The target is a PWI domain-containing protein from Ditrysia.

Target sequence: MEKKIRPWINKKIIEYIGEPEPTLVDFICNKVEAGSAPQGILDDVQMVLDEEAEVFVVKMWRLLIYELEAKRAGLHK

Starting antibody Fv, numbered sequentially along each chain: VH: QVQLVQSGAEVKKPGASVKVSCKASGYTFTSHQIHWVRQAPGQGLEWMGYIRPKNGNTKYNEKFRGKATMTSDTSASTAYMELSSLRSDDTAVYYCARASESLHAMDYWGQGTTVTVSS VL: DIVMTQSPSTLSASVGDRVTITCKASQDDYGIIAWYQQKPGKAPKLLISDISILASGVPSRFSGSGSGTEFTLTISSLQPDDFATYFCQQYDIVKSTFGQGTKLEIK

The predicted pose of the binder on its target:
Amino acid sequence: MEKKIRPWINKKIIEYIGEPEPTLVDFICNKVEAGSAPQGILDDVQMVLDEEAEVFVVKMWRLLIYELEAKRAGLHK
Amino acid sequence: QVQLVQSGAEVKKPGASVKVSCKASGYTFTSHQIHWVRQAPGQGLEWMGYIRPKNGNTKYNEKFRGKATMTSDTSASTAYMELSSLRSDDTAVYYCARASESLHAMDYWGQGTTVTVSS
Amino acid sequence: DIVMTQSPSTLSASVGDRVTITCKASQDDYGIIAWYQQKPGKAPKLLISDISILASGVPSRFSGSGSGTEFTLTISSLQPDDFATYFCQQYDIVKSTFGQGTKLEIK
């Protein structure tokens, strides 16, 4: 998760803010690792990402599901 | 009745500038981004950038950074795009479009403004 | 950057035909895809948002699907009014990319 998802989150945050924001990236990553629901993460990031928050969370969740399915296929040898 | 009405066609010489307006009505102007899209003659659609009228924040396609300047006037519910240092290859139709609140689509479009740059 | 490539570039079909237009992303960026219809001299009109959600007032003969890097717009029974150019668009946080367009010609 951290090896694929954290770089993606960092890239998107830089694109939105125009500069690195590691505190925000850590916050989002911790919410994902804690198993927060997508709506809960959306509510939390809405104040920072404004209306772009939904696009961000939708894409992040699609990435997360893709990585989990890839891990299950690779991990169940 | 969401509506975006753009300013009229412009004919300019190379080196001039042009400012296109996009007046919004039928919704809360500050609740949606306004995007700008260009279409050169016989070509497809090219995204130029957006402005968030709530706070004036902008994002630009790198191709148009320094060429286009996007502003808005919330008291007039109007977005603007200024093109500087016009060249003949800036000849195009320029559209404004409203992004949906979820940013999944551009749900309403202006009628387009033709800018012609000729010597 | 993500490049959106549409196929075919031009499509000729008859009224009543089922037609499919394909849009491929150069990489999987977990797509939010919209489709637009544009008639000559007119602004684009939203048909479909987020891959498959039909916009208000759009006839049900239009549908969208896809995942990963490949997305489709389908017209189940082509009508004379459907002669137009069709564009796909991918949204990103701070940028958007259009496909090059597919011109649908009615025979």
């Amino acid at each position: 998760m951290e090896k694929k998802i954290r770089p993606w989150i960092n890239k998107k945050i830089i694109e939105y803010i125009g500069e690195p924001e590691p505190t925000l990236v850590d916050f989002i990553c911790n919410k994902v690792e804690a198993g927060s629901a997508p709506q809960g993460i959306l509510d939390d990031v809405q104040m920072v990402l404004d209306e772009e928050a939904e696009v961000f969370v939708v894409k992040m969740w699609r990435l997360l599901i893709y990585e989990l399915e890839a891990k299950r296929a690779g991990l169940h040898k | 009745q969401v509506q975006l009405v753009q300013s009229g066609a412009e004919v300019k010489k190379p080196g001039a500038s042009v400012k296109v307006s996009c007046k919004a009505s039928g919704y809360t102007f500050t609740s949606h981004q306004i995007h700008w899209v260009r279409q050169a003659p016989g070509q497809g659609l090219e995204w130029m950038g957006y402005i968030r009228p709530k706070n004036g924040n902008t994002k630009y396609n790198e191709k148009f950074r320094g060429k286009a300047t996007m502003t808005s006037d919330t008291s007039a519910s109007t977005a603007y795009m200024e093109l500087s240092s016009l060249r003949s290859d800036d000849t195009a139709v320029y559209y404004c479009a409203r992004a949906s609140e979820s940013l999944h689509a551009m749900d309403y479009w202006g009628q387009g403004t033709t800018v012609t740059v000729s010597s | 950057d993500i490049v959106m490539t549409q196929s075919p570039s031009t499509l000729s079909a008859s009224v009543g035909d089922r037609v499919t237009i394909t849009c491929k992303a150069s990489q999987d960026d977990y797509g939010i895809i919209a489709w637009y219809q544009q008639k000559p001299g007119k602004a684009p009109k939203l048909l479909i948002s987020d891959i498959s959600i039909l916009a208000s007032g759009v006839p049900s003969r239009f549908s969208g699907s896809g995942s990963g890097t490949e997305f489709t717009l389908t017209i189940s029974s082509l009508q004379p009014d459907d002669f137009a150019t069709y564009f796909c668009q991918q949204y990103d946080i701070v940028k958007s990319t259009f496909g090059q367009g597919t011109k649908l010609e009615i025979k």

All structures and binding outcomes described here are computed predictions, not measurements.

## Variant 1: light-chain 30

Light-chain Tyr30Phe ranks about the same as the starting design, which remains the parent sequence. In CDR-L1, Tyr30 rests against target Trp8, Lys59, Arg62 and Leu63. Phenylalanine keeps the last two contacts and trades the others for target Tyr66, suggesting that the hydroxyl adds little.

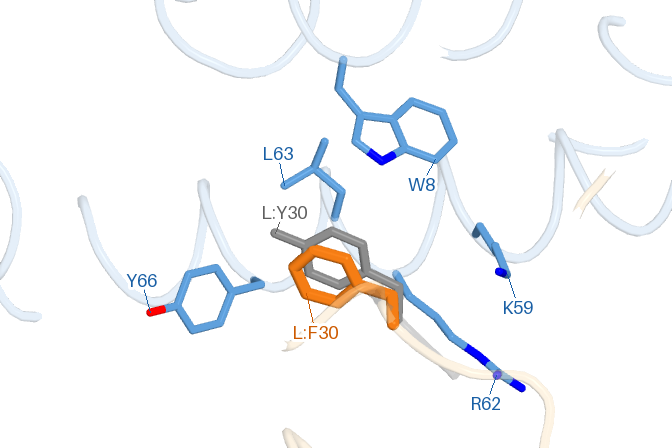
Light-chain Tyr30Phe, with the old side chain gray, the new one orange, and target Trp8, Lys59, Arg62, Leu63 and Tyr66 blue. Throughout, dashed lines are the polar contacts of just the one model drawn; the text goes by what most predictions agree on, which may be fewer bonds.

## Variant 2: heavy-chain 103

Heavy-chain Leu103Ser is expected to reduce affinity. This CDR-H3 leucine lies against target Glu51, Glu52 and Val55. Serine cannot be placed reliably, and is probably too small and polar to cover the same surface.

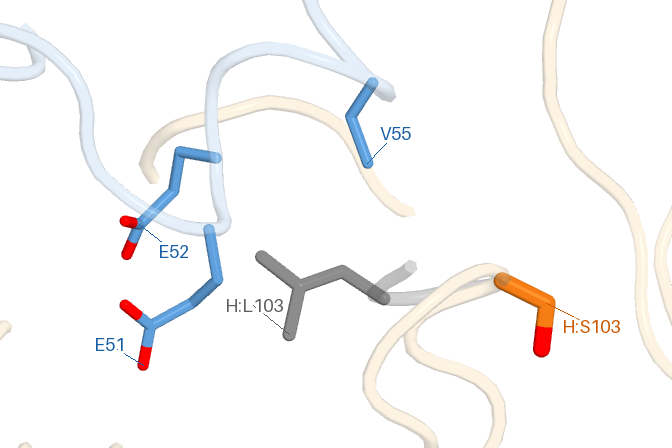
Heavy-chain Leu103Ser overlaid on the parent pose, with target Glu51, Glu52 and Val55.

## Variant 3: light-chain 92

Light-chain Asp92Arg ranks worse. From CDR-L3, Asp92 forms salt bridges with target Lys12 and Lys59, although the like-charged target Glu15 is close. Arginine's position is uncertain, but facing two lysines with a positive charge likely costs more than any attraction to the glutamate returns.

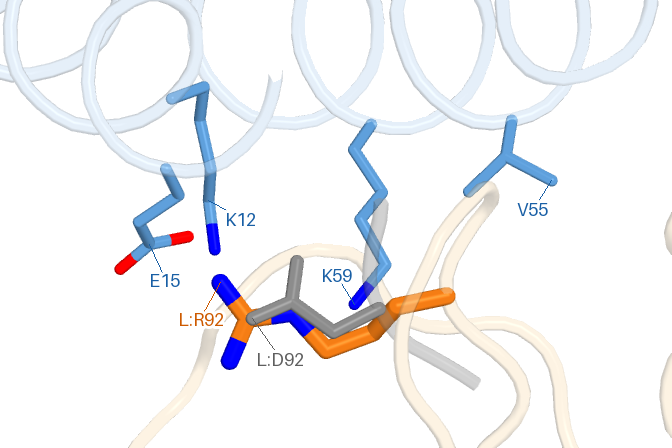
Light-chain Asp92Arg overlaid on the parent pose, with target Lys12, Glu15 and Lys59.

## Variant 4: light-chain 32 and 50

With light-chain Ile32Trp + Asp50Glu, predicted affinity falls. Ile32 in CDR-L1 sits against target Val55, Val58 and Lys59, while Asp50 in CDR-L2 makes a salt bridge with target Arg62. Neither replacement is modelled with confidence. Tryptophan may be too bulky, or the longer acid may misalign the charge pair.

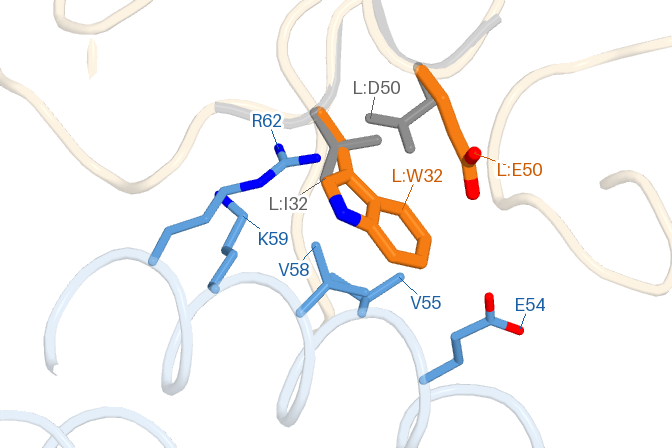
Light-chain Ile32Trp + Asp50Glu overlaid on the parent pose, with target Val55, Val58, Lys59 and Arg62.

## Variant 5: light-chain 30 and 32

Light-chain Tyr30Trp + Ile32Tyr ranks worse than the parent sequence. Both original residues touch target Lys59, and the contacts of their replacements are unresolved. Enlarging two nearby side chains may crowd CDR-L1 against the target helix, though either swap alone could be responsible.

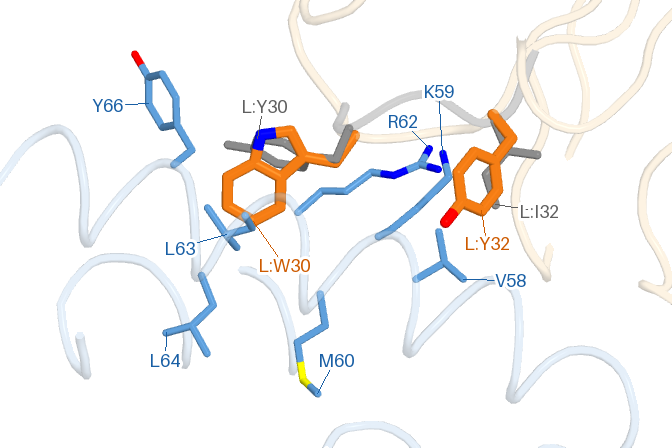
Light-chain Tyr30Trp + Ile32Tyr overlaid on the parent pose, with target Val58, Lys59, Arg62 and Leu63.

## Variant 6: light-chain 29 and 93

The pair light-chain Asp29Thr + Ile93Thr is expected to reduce affinity. Asp29 hydrogen-bonds to target Trp8 and forms salt bridges with Lys12 and Lys59. Ile93 in CDR-L3 nestles among target Lys12, Tyr16, Glu52 and Phe56. The threonines have no dependable placement, and the cost of losing a charge cannot be separated from that of losing hydrophobic surface.

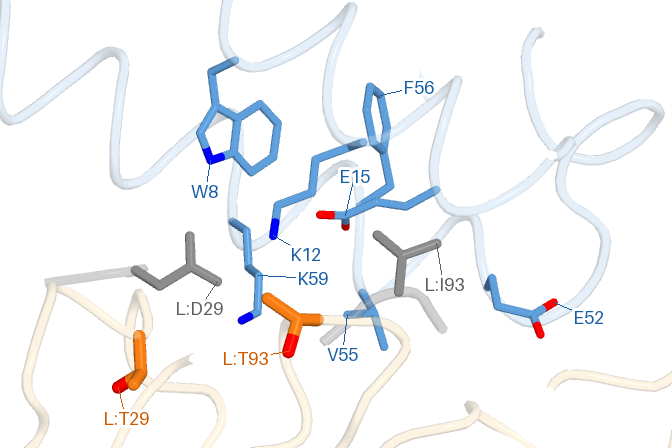
Light-chain Asp29Thr + Ile93Thr overlaid on the parent pose, with target Trp8, Lys12, Phe56 and Lys59.

## Variant 7: light-chain 94

Light-chain Val94Met leaves the ranking essentially unchanged and is not kept. Valine touches target Glu15 and Tyr16, whereas methionine touches Tyr16 and Glu52. Light-chain Tyr91 gains a hydrogen bond to target Glu52 and packing against Glu52 and Val55. Meanwhile, that glutamate loses its salt bridge with heavy-chain Arg52 and its contact with light-chain Ile93, so gains and losses may cancel.

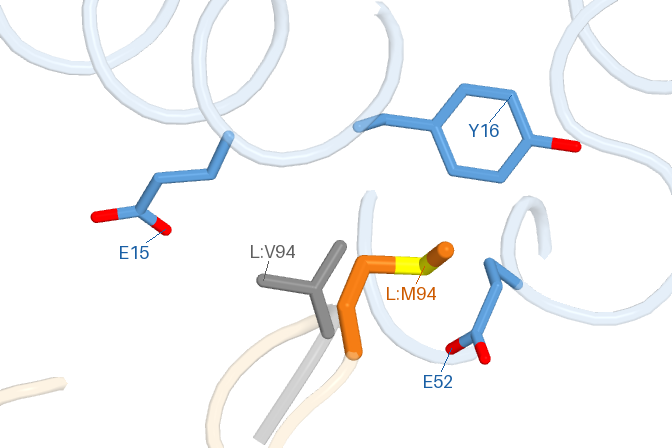
Light-chain Val94Met beside target Glu15, Tyr16 and Glu52.

## Variant 8: light-chain 94 again

Light-chain Val94Lys ranks worse. Since valine touches target Glu15, a lysine might seem suited to a salt bridge, but no reliable arrangement emerges. Its charge may be unwelcome near target Lys12, a problem that neutral valine and methionine would avoid.

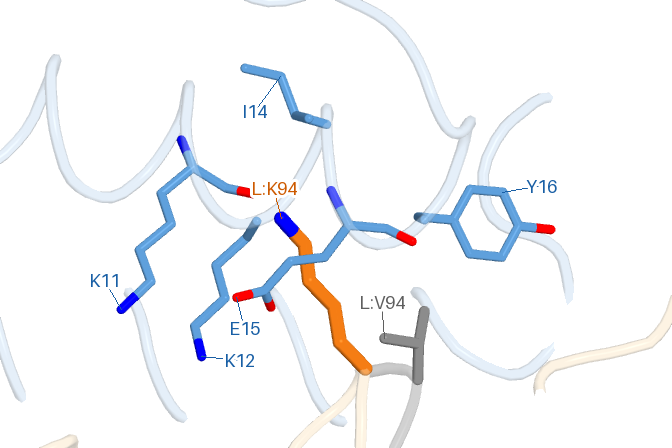
Light-chain Val94Lys overlaid on the parent pose, with target Lys11, Lys12, Glu15 and Tyr16.

## Variant 9: heavy-chain 104

Heavy-chain His104Thr lowers predicted affinity. This CDR-H3 histidine only grazes target Glu54 and Val58, and threonine's position is uncertain. The contacts do not explain the loss.

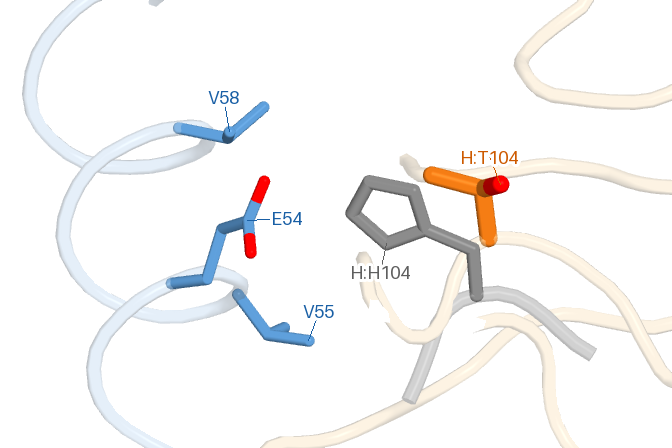
Heavy-chain His104Thr beside target Glu54, Val55 and Val58.

## Variant 10: heavy-chain 102 and light-chain 30

Heavy-chain Ser102Arg + light-chain Tyr30Leu is expected to enhance affinity, and this variant becomes the parent sequence. Ser102 in CDR-H3 hardly reaches target Glu54 and Val55, while the longer, positive arginine lies along Glu54 and forms a salt bridge with it. Leu30 retains tyrosine's contacts with target Trp8, Lys59 and Leu63, giving up Arg62.

Other residues adjust too. Heavy-chain Leu103 moves from target Glu51 and Glu52 to Glu54, and heavy-chain His104 hydrogen-bonds to the target Glu51 backbone. Target Glu52 exchanges its salt bridge with heavy-chain Arg52 for a hydrogen bond with light-chain Tyr91. The new charge pair is a plausible source of the gain, but the result belongs to both swaps together.

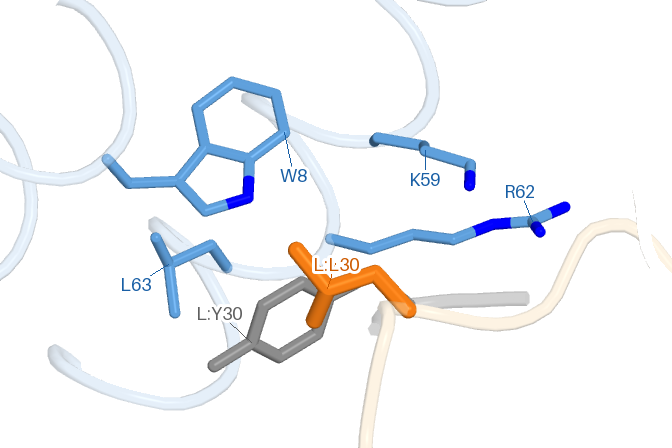
Light-chain Tyr30Leu beside target Trp8, Lys59, Arg62 and Leu63.

## Variant 11: heavy-chain 103 and light-chain 92

Heavy-chain Leu103His + light-chain Asp92Glu ranks far worse than the new parent sequence. Leu103 now covers target Glu54 and Val55, and Asp92 still pairs with target Lys12 and Lys59. Neither new side chain settles into a clear position. A polar ring may suit the valine poorly, or glutamate may overreach the lysines despite keeping the charge.

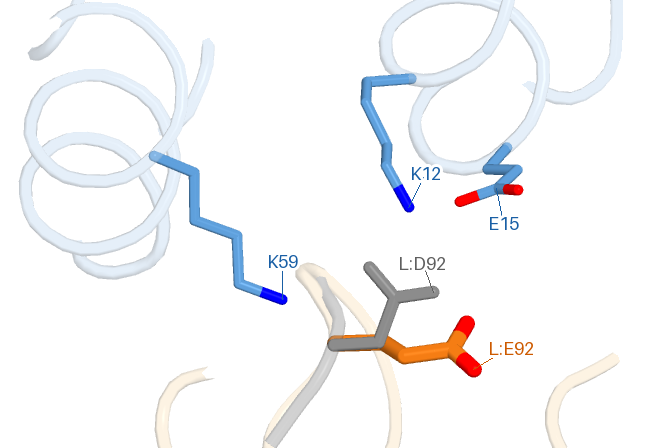
Light-chain Asp92Glu beside target Lys12, Glu15 and Lys59.

## Variant 12: heavy-chain 102

Heavy-chain Arg102Leu is expected to reduce affinity sharply. Leucine, whose placement is unclear, cannot reproduce arginine's salt bridge with target Glu54. This single swap shows that the parent's ranking depends on Arg102, probably through its charge and reach.

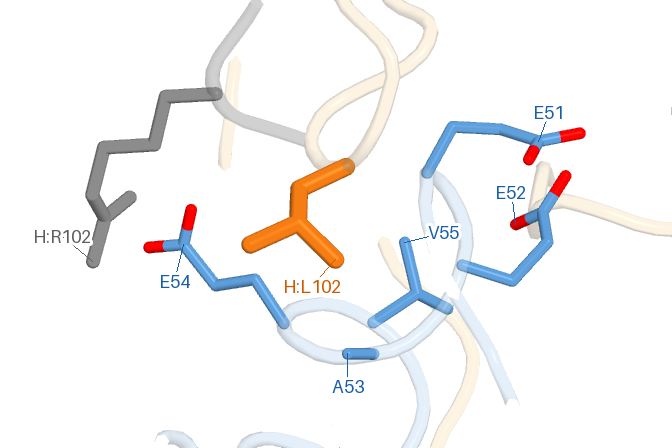
Heavy-chain Arg102Leu overlaid on the parent pose, with target Glu51, Glu52, Glu54 and Val55.

## Variant 13: heavy-chain 52

Heavy-chain Arg52Tyr ranks better and is carried into the parent sequence. In CDR-H2, arginine forms salt bridges with target Asp50 and Glu51 and also leans against Glu51. Tyrosine keeps only the packing. However, heavy-chain Tyr50 gains contacts with target Glu51 and Glu52, and heavy-chain Asn55 gains a hydrogen bond to Glu51, while light-chain Ile93 loses touch with target Tyr16.

A closer fit across the loop appears to outweigh the lost salt bridges. Such bridges can be worth less than they look, because charged groups must shed water to form them.

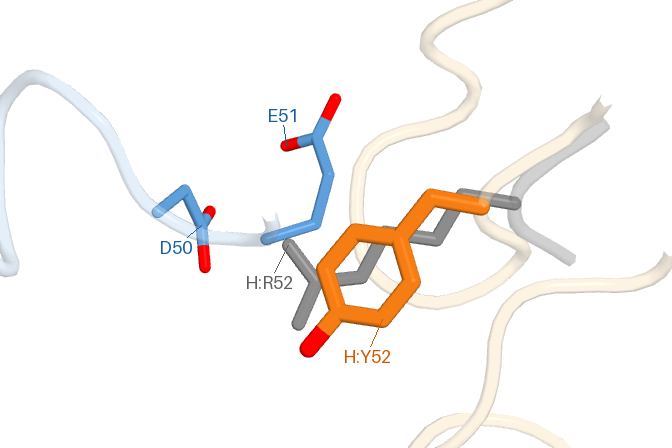
Heavy-chain Arg52Tyr beside target Asp50 and Glu51.

## Variant 14: heavy-chain 52 and light-chain 91

For heavy-chain Tyr52Thr + light-chain Tyr91Phe, predicted affinity drops steeply. Tyr52 rests on target Glu51. Tyr91 hydrogen-bonds to target Glu52, lies against Glu52 and Val55, and bonds through its backbone to target Lys59. The new contacts are uncertain, but threonine lacks the ring and phenylalanine lacks the hydroxyl, and either loss could matter.

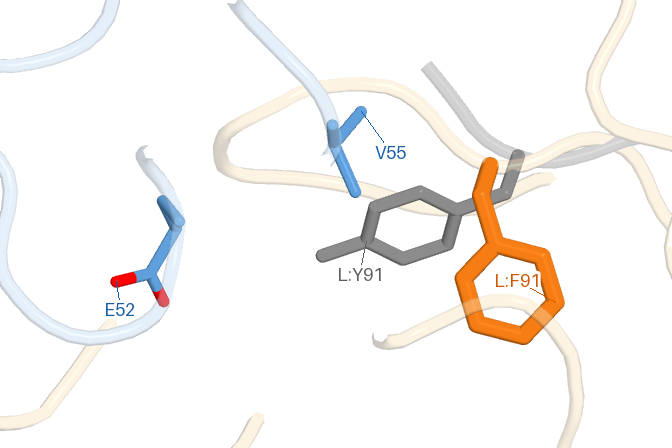
Light-chain Tyr91Phe beside target Glu52 and Val55.

## Variant 15: light-chain 32

Light-chain Ile32Leu ranks far worse. Isoleucine fits against target Val55 and Lys59, whereas leucine holds no consistent target contact. Further away, heavy-chain Tyr50 loses its packing with target Glu51 and Glu52, and heavy-chain Asn55 loses a hydrogen bond to target Asp50. Because the two side chains are isomers, the branching pattern seems to matter here, perhaps by setting how the whole antibody sits.

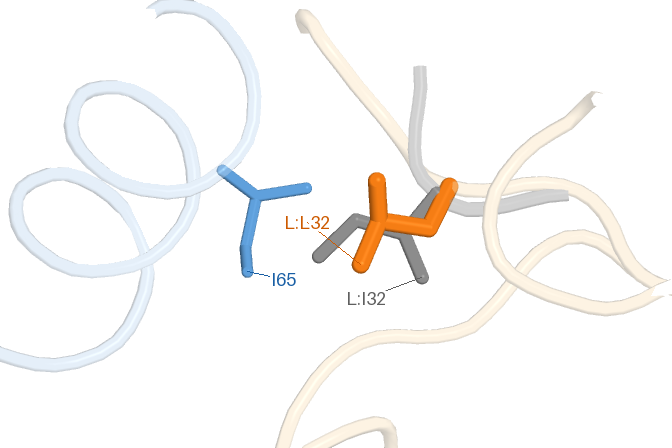
Light-chain Ile32Leu, with the parent antibody overlaid on the variant's pose and target Ile65 shown.

## The resulting design

Variant 13 is the best overall, carrying heavy-chain Arg52Tyr + Ser102Arg and light-chain Tyr30Leu. It ranks far better than the starting design, and its interface is predicted with moderate confidence.

Final sequence: VH: QVQLVQSGAEVKKPGASVKVSCKASGYTFTSHQIHWVRQAPGQGLEWMGYIYPKNGNTKYNEKFRGKATMTSDTSASTAYMELSSLRSDDTAVYYCARASERLHAMDYWGQGTTVTVSS VL: DIVMTQSPSTLSASVGDRVTITCKASQDDLGIIAWYQQKPGKAPKLLISDISILASGVPSRFSGSGSGTEFTLTISSLQPDDFATYFCQQYDIVKSTFGQGTKLEIK

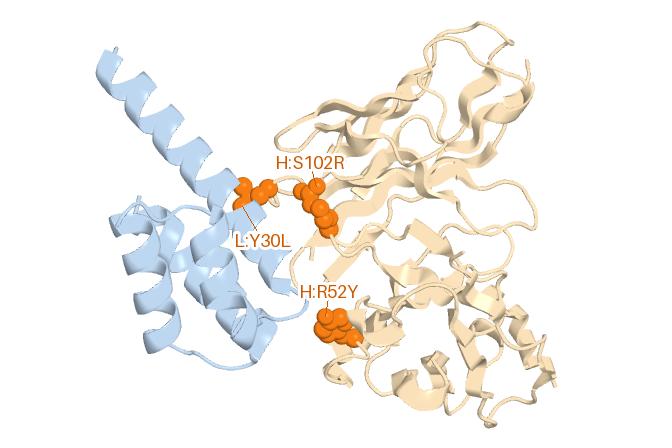
The final complex, with the target pale blue, the antibody pale orange and the changed side chains as orange spheres.

## What the predictions favor

The predictions favor matching charges at specific sites: heavy-chain Arg102 for target Glu54, light-chain Asp92 for target Lys12 and Lys59, and probably light-chain Asp50 for target Arg62. Around target Glu51 and Glu52, they prefer aromatic packing and neutral hydrogen bonds, supplied by heavy-chain Tyr50, Tyr52 and Asn55 and light-chain Tyr91.

They also favor well-fitted hydrophobic side chains around target Val55: light-chain Ile32, heavy-chain Leu103 and, less certainly, light-chain Ile93. Light-chain positions 30 and 94 are more forgiving, accepting tyrosine, phenylalanine or leucine at the first and valine or methionine at the second.

The changes to avoid are positive charge at light-chain 92 or 94, leucine at light-chain 32 or heavy-chain 102, and small polar residues at heavy-chain 103 or 104. Large aromatics at light-chain 32 also look unfavorable, although they appear only in paired swaps.